The target is a putative quinol monooxygenase from Pseudomonas, or possibly one domain of it.

Target sequence: MNSTHLTVIRAQSDCAERLGVRLHDLLAPARAQAGCLGFEIRQAADDPMAWWLSGTWGSPGAMQQYFAAPWLQRVLDQALAEGLIGSLACPEQAA

The starting design, a 67-residue minibinder: MSERRRYRRLFIDFSGDYVIAEFETEDGRTVRAVAPNQAAAYEALAEALEADGLPASLSEILRFFYQ

In silico complex, binder last:
Amino acid sequence: MNSTHLTVIRAQSDCAERLGVRLHDLLAPARAQAGCLGFEIRQAADDPMAWWLSGTWGSPGAMQQYFAAPWLQRVLDQALAEGLIGSLACPEQAA
Amino acid sequence: MSERRRYRRLFIDFSGDYVIAEFETEDGRTVRAVAPNQAAAYEALAEALEADGLPASLSEILRFFYQ
């Protein structure tokens, strides 16, 4: 069964573009990771400060390996350290 | 063994003077941590959620949420 995640990351004031550049560093490594069936980054149409990150993985284990990846930790930690992230949300998952 | 979902919603706010983190558990209970910085917020959240380790980063919080 596929495992999916959705993360909405909203930029700090005047940081939407810089945040987007940092988050797009995730595309190549995520899509190349074993078990990745899809990985997308999209700026919200009604809120340019918000970036939607979603991934679909072939197993829960593959998704867990993605969240454990050092390159993911590095990108997120760097975006936080640069003051680019205002908030992060994982909205309610459907049953 | 199949994965067990324990959480339905996560929200972390870094925009104010304090870091605010909220988890909603699968039974509808909200666990909220408010701290002056990220490390303190993660520690408080991990304690309130009875996590086995102290998450050191945002990616570890996400891993915990999706376990």

The site combines the target's strand from Gly86 to Cys90 with a neighboring helical surface bearing Phe67, Leu72, Leu76 and Leu80. The binder's first strand pairs with that strand through backbone hydrogen bonds, while its second helix lies against the hydrophobic side chains alongside. Every structure and binding effect described here is computed, not measured. Substitutions are always in the binder, and the starting design is the first lead.

Candidate Leu10Lys + Phe65Tyr, scored against the target, shows a large predicted loss in affinity. In the lead, both positions touch target Cys90, and Leu10 also meets target Leu88. The candidate has no reliable pose. A charge and a hydroxyl may be costly to bury here, though their effects cannot be separated.

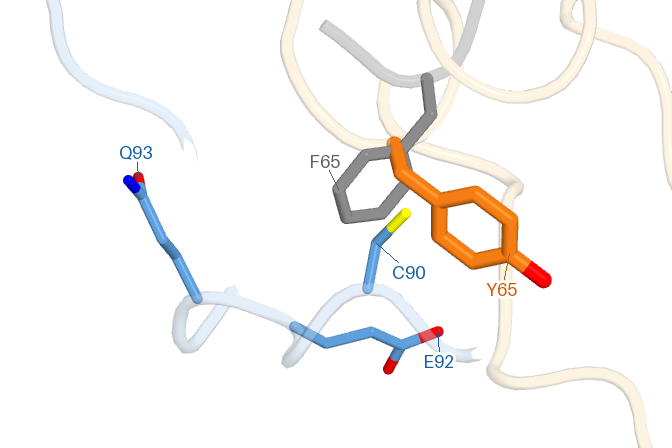
Phe65Tyr near target Cys90, Glu92 and Gln93, with the old side chain gray, the new one orange and target residues blue, as in all close-ups. Throughout, dashed lines are the polar contacts of just the one model drawn; the text follows the consensus of the predictions, so the two can differ.

With the current lead as the baseline, Phe14Ala + Leu58His sharply lowers predicted affinity. Binder Phe14 covers target Leu80, Ile85 and Gly86, and binder Leu58 meets target Leu76, Leu80 and Leu88. Shrinking one and making the other polar plausibly strips the cover from this hydrophobic patch, and the complex can no longer be modelled with confidence.

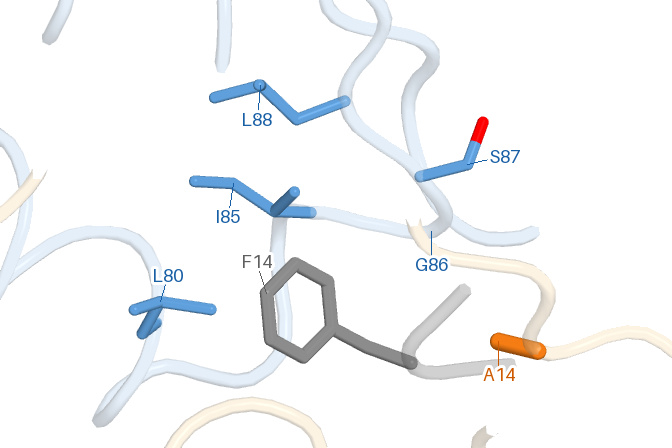
Phe14Ala laid onto the earlier pose, near target Leu80, Ile85 and Gly86.

The prediction for Arg8Ala + Leu62Phe is strongly affinity-reducing. Alanine cannot keep binder Arg8's salt bridge to target Glu92, and a phenyl ring may crowd the space Leu62 fills against target Phe67 and Leu88. No dependable pose emerges to show which matters more.

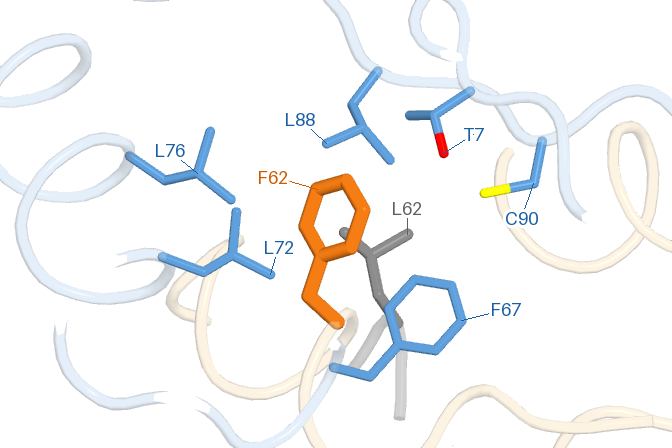
Leu62Phe near target Phe67, Leu72, Leu76 and Leu88.

Against the current lead, Ala56Thr + Tyr66Phe is predicted to make a better binder. Position 56 has no steady contact with the target either way. Phe66 keeps the ring against target His5, Phe67 and Cys90, and its backbone still bonds to target Gln64. It gives up tyrosine's hydrogen bond to the backbone of target Leu6 and its contacts with target Met63 and Gln93. The hydroxyl may cost more to bury than it repays, but Thr56 could also contribute. Both substitutions enter the lead.

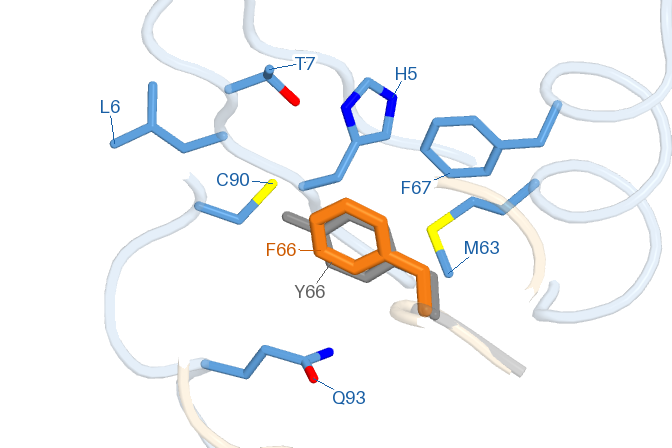
Tyr66Phe near target His5, Leu6, Phe67 and Cys90.

Candidate Arg63Met + Phe65Arg shows a large computed loss in affinity. Met63 keeps arginine's contact with target Phe67 but drops target Ala68. Arg65 finds no steady partner where phenylalanine rested on target Cys90, and binder Phe66 loses its backbone bond to target Gln64. The end of the helix appears to loosen.

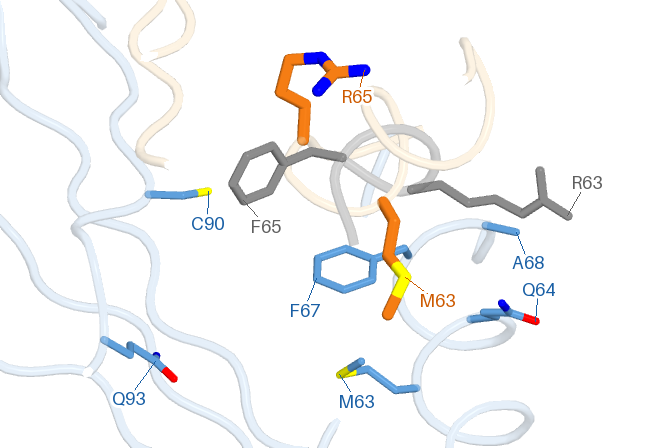
Arg63Met and Phe65Arg near target Gln64, Phe67, Ala68 and Cys90.

Relative to the current lead, Phe14Leu + Gln67His lowers predicted affinity steeply. Binder Gln67 only grazes target Gln64, so suspicion falls on position 14, where leucine may be too small to span target Leu80, Ile85 and Gly86. The candidate's placement is too uncertain to confirm this.

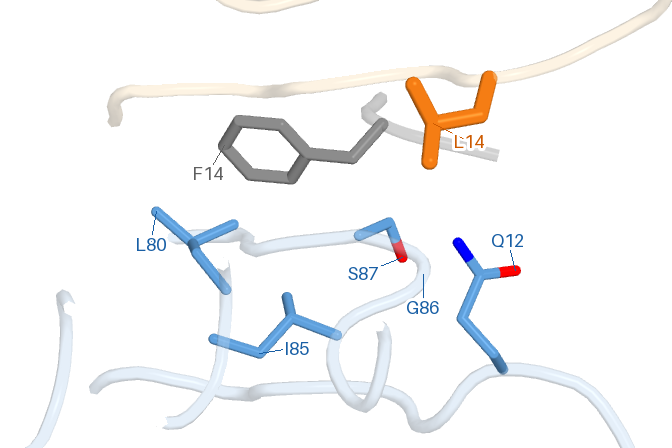
Phe14Leu laid onto the earlier pose, near target Leu80, Ile85 and Gly86.

Phe14Gln + Phe66Met is modelled as strongly affinity-reducing. It removes one ring from target Leu80 and Ile85 and another from target His5, Phe67 and Cys90. Polar glutamine and flexible methionine probably make poor substitutes for flat hydrophobic faces, and no credible pose remains.

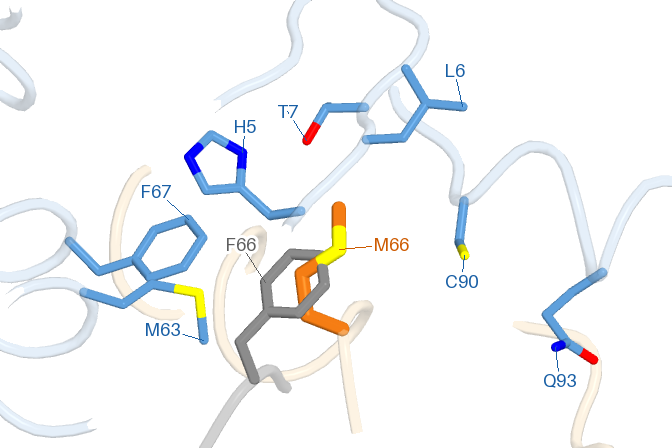
Phe66Met near target His5, Phe67 and Cys90.

Against the current lead, Arg8Tyr + Phe14Met is expected to leave a far poorer binder. Tyrosine lacks the charge that pairs with target Glu92, and methionine, though hydrophobic, lacks the ring that covers target Leu80 and Ile85. Both ends of the paired strand change together, and the docking becomes uncertain.

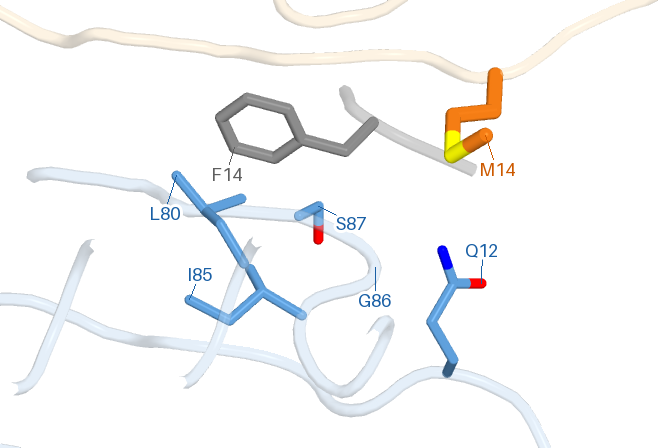
Phe14Met laid onto the earlier pose, near target Leu80, Ile85 and Gly86.

Scored against the target, Leu58Phe + Leu62Ile gives a large predicted drop in affinity. Phe58 touches only target Leu80, losing Leu76 and Leu88. Ile62 keeps target Phe67 and Leu88 and adds Cys90, and binder Arg63 gains target Gln64. However, binder Leu10 leaves target Leu88, binder Ser59 leaves target Gln73, and Phe66 loses its backbone bond. The spread of losses suggests that the new shapes shift the helix.

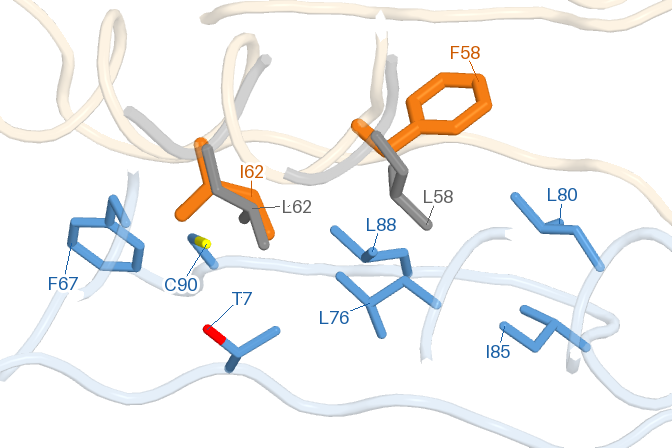
Leu58Phe and Leu62Ile near target Phe67, Leu76, Leu80 and Leu88.

With the current lead as the baseline, Leu10Tyr + Phe65Thr greatly lowers computed affinity. Tyrosine may be too bulky for leucine's place beside target Leu88 and Cys90, while threonine offers Cys90 much less hydrophobic surface than phenylalanine. No trustworthy pose results.

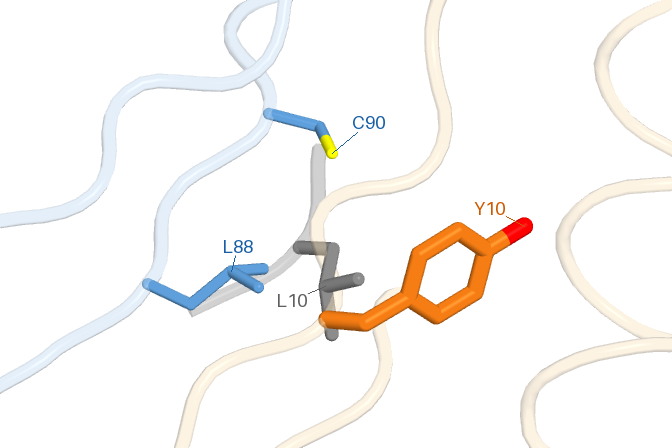
Leu10Tyr laid onto the earlier pose, near target Leu88 and Cys90.

The prediction for Leu58Trp + Phe66Leu is heavily affinity-reducing. Trp58 holds target Leu76 and Leu88 but loses Leu80. Leu66 keeps only target Phe67, giving up His5, Cys90 and the backbone bond to Gln64. Binder Leu10 and Phe65 also lose target Leu88 and Cys90, respectively. Excess bulk at one end of the helix and too little at the other may unseat it.

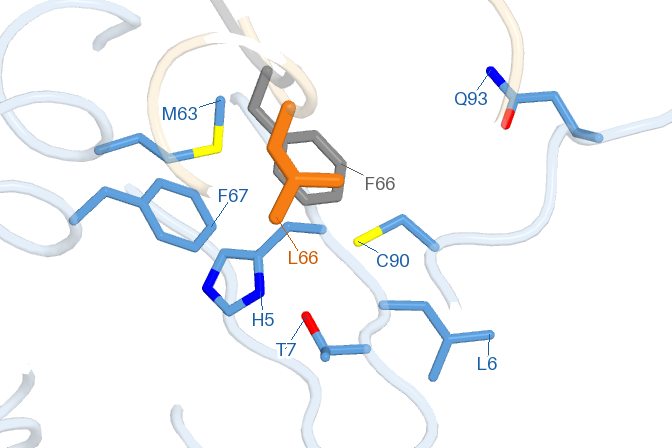
Phe66Leu near target His5, Phe67 and Cys90.

Against the current lead, Ser59Asp + Phe66Leu is predicted to make a poorer binder. Asp59 keeps serine's contact with target Gln73 but loses Leu72, and it brings a negative charge close to target Asp77. Leu66 retains the backbone bond to target Gln64 this time, yet again misses His5 and Cys90. Repulsion and thinner packing could both contribute.

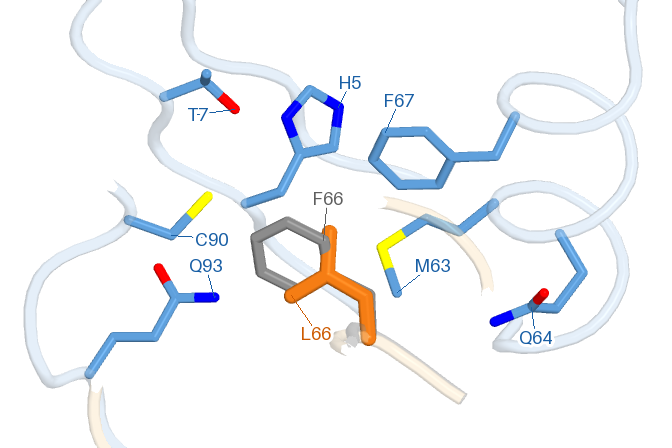
Phe66Leu near target His5, Gln64, Phe67 and Cys90.

Candidate Leu10Val + Phe65Glu shows a large modelled loss in affinity, and its binding mode is unresolved. Valine has less reach toward target Leu88 and Cys90, and glutamate puts a charge where a ring covered Cys90. With the earlier pairs at these positions, this suggests that the area needs closely fitted nonpolar side chains.

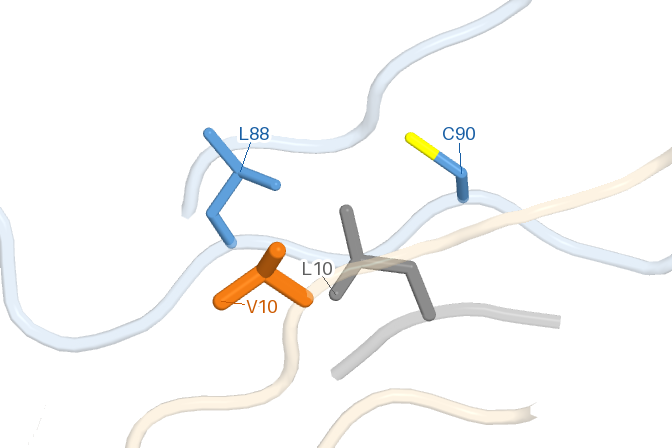
Leu10Val laid onto the earlier pose, near target Leu88 and Cys90.

Compared with the current lead, Arg9Gly + Arg63Lys cuts predicted affinity sharply, leaving no reliable pose. Binder Arg9 only brushes target Cys90 and Pro91, but glycine could destabilize the strand it sits in. Lysine keeps the charge at 63 but lacks arginine's flat guanidinium group, which may matter against target Phe67 and Ala68.

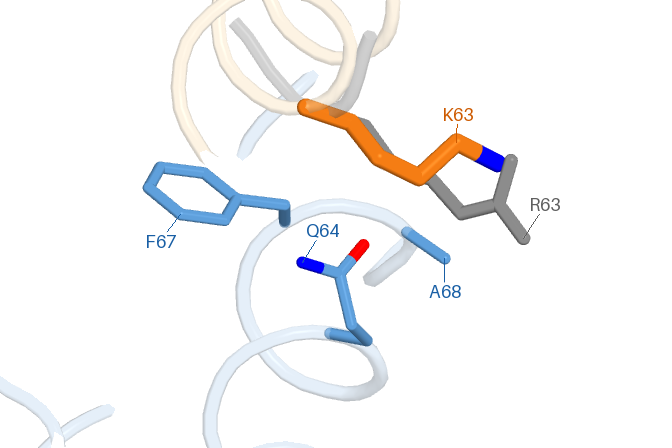
Arg63Lys near target Gln64, Phe67 and Ala68.

Glu3Ser + Leu49Met is predicted to be affinity-enhancing. Neither position, one in the opening loop and one in the first helix, contacts the target steadily before or after. Elsewhere, binder Gln38 regains target Leu80 while binder Leu10 loses target Leu88. These shifts do not explain the gain. Both substitutions are carried forward.

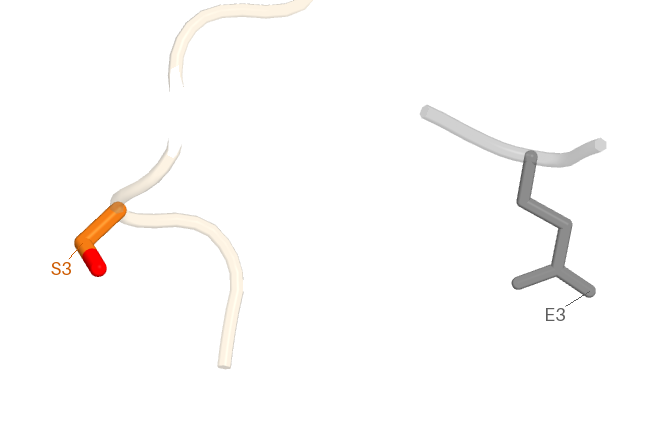
Glu3Ser, with the old binder laid onto the new pose and no target residue close enough to draw.

Against the current lead, Arg9Gln + Phe11Thr is expected to leave a much poorer binder. In this lead, Arg9 rests against target Pro91 and Phe11 against target Ser87 and Ala89. Shorter, polar replacements may give too little support across the paired strands, although the pose is too doubtful to tell.

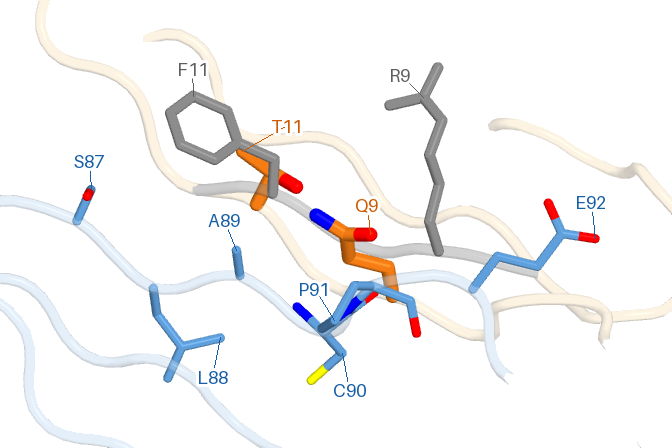
Arg9Gln and Phe11Thr laid onto the earlier pose, near target Ser87, Ala89 and Pro91.

Candidate Phe11Leu + Phe23Leu, scored against the target, shows a predicted gain in affinity. Leu11 only skims target Ser87, Leu88 and Ala89, and position 23, in the second strand, has no steady target contact in either form. Binder Asp13 picks up target Ser87, while binder Ser15 stops pressing against target Gly86. The ring at 11 is apparently dispensable, but the contacts leave the improvement unexplained. This candidate becomes the lead.

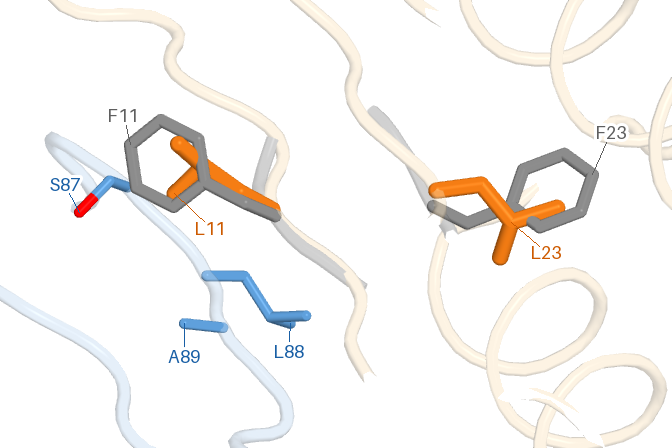
Phe11Leu and Phe23Leu, with target Ser87, Leu88 and Ala89.

With the current lead as the baseline, Arg63Tyr + Phe66Leu lowers predicted affinity. Tyr63 keeps target Phe67 and Ala68 and leans on Gln64, but the backbone hydrogen bond to Gln64 is gone. Leu66 once more loses target His5 and Cys90, and binder Leu58 slips off target Leu80. The recurring pattern suggests that leucine underfills position 66, though it is never tested alone.

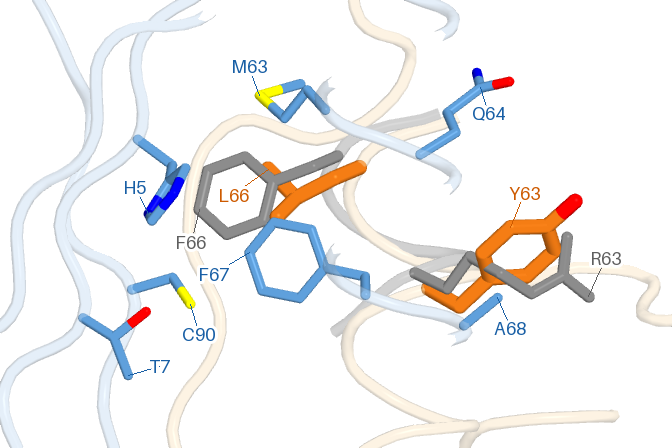
Arg63Tyr and Phe66Leu near target His5, Gln64, Phe67, Ala68 and Cys90.

The prediction for Asp17Pro + Leu54Pro is roughly affinity-neutral. Both are loop positions with no lasting target contact before or after, which may be why the prolines are tolerated. The lead stays as it is.

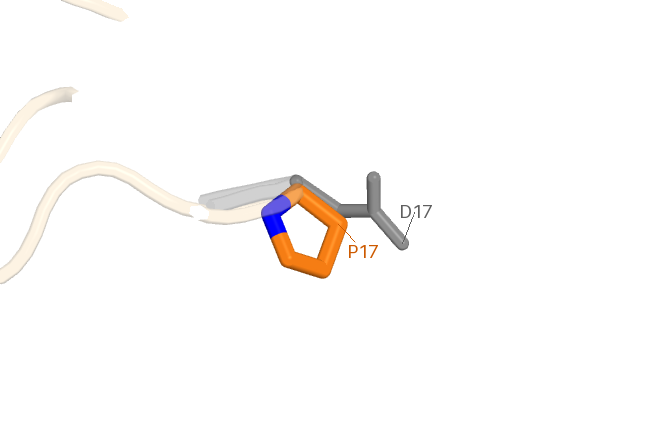
Asp17Pro, with no target residue close enough to draw.

The best design overall carries Glu3Ser + Phe11Leu + Phe23Leu + Leu49Met + Ala56Thr + Tyr66Phe. It is predicted to bind far better than the start, with a confidently modelled interface.

Final sequence: MSSRRRYRRLLIDFSGDYVIAELETEDGRTVRAVAPNQAAAYEALAEAMEADGLPTSLSEILRFFFQ

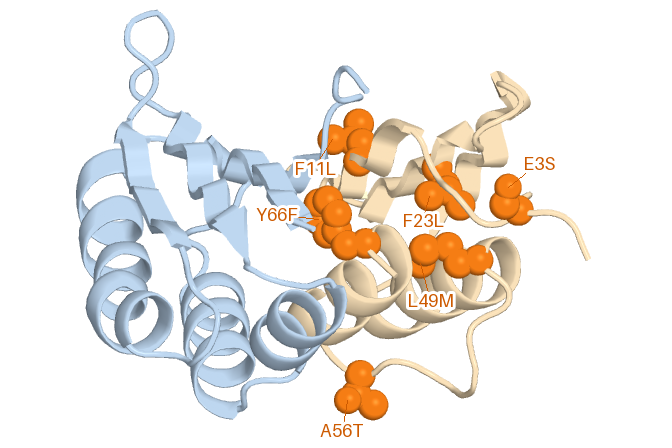
The final complex, with the target pale blue, the binder pale orange and side chains that differ from the start as orange spheres.

The predictions favor a binder that pairs with the target's strand and covers the hydrophobic surface beside it. The backbones of binder residues 8, 10, 12, 14 and 15 hydrogen-bond to target Glu92, Cys90, Leu88 and Gly86. Along that stretch, the preferred side chains are arginine at 8 for the Glu92 salt bridge, leucine at 10 against Cys90, and phenylalanine at 14 over Leu80 and Ile85. Leucine suffices at 11.

On the helix, the predictions favor leucines at 58 and 62 against target Leu76, Leu80, Leu88 and Phe67, a small neutral residue at 59, and arginine at 63 over target Phe67 and Ala68. Phenylalanines at 65 and 66 cover target Cys90, with the latter also reaching His5 and Phe67.

The predictions disfavor losing the ring at 14 or 66, resizing or adding polarity at 10 or 65, aromatic bulk at 58 or 62, replacing the arginines at 8, 9 or 63, and negative charge near target Asp77. The gains come from conservative changes at the interface and substitutions away from it. Because every candidate changes two positions, each single-residue preference remains an inference.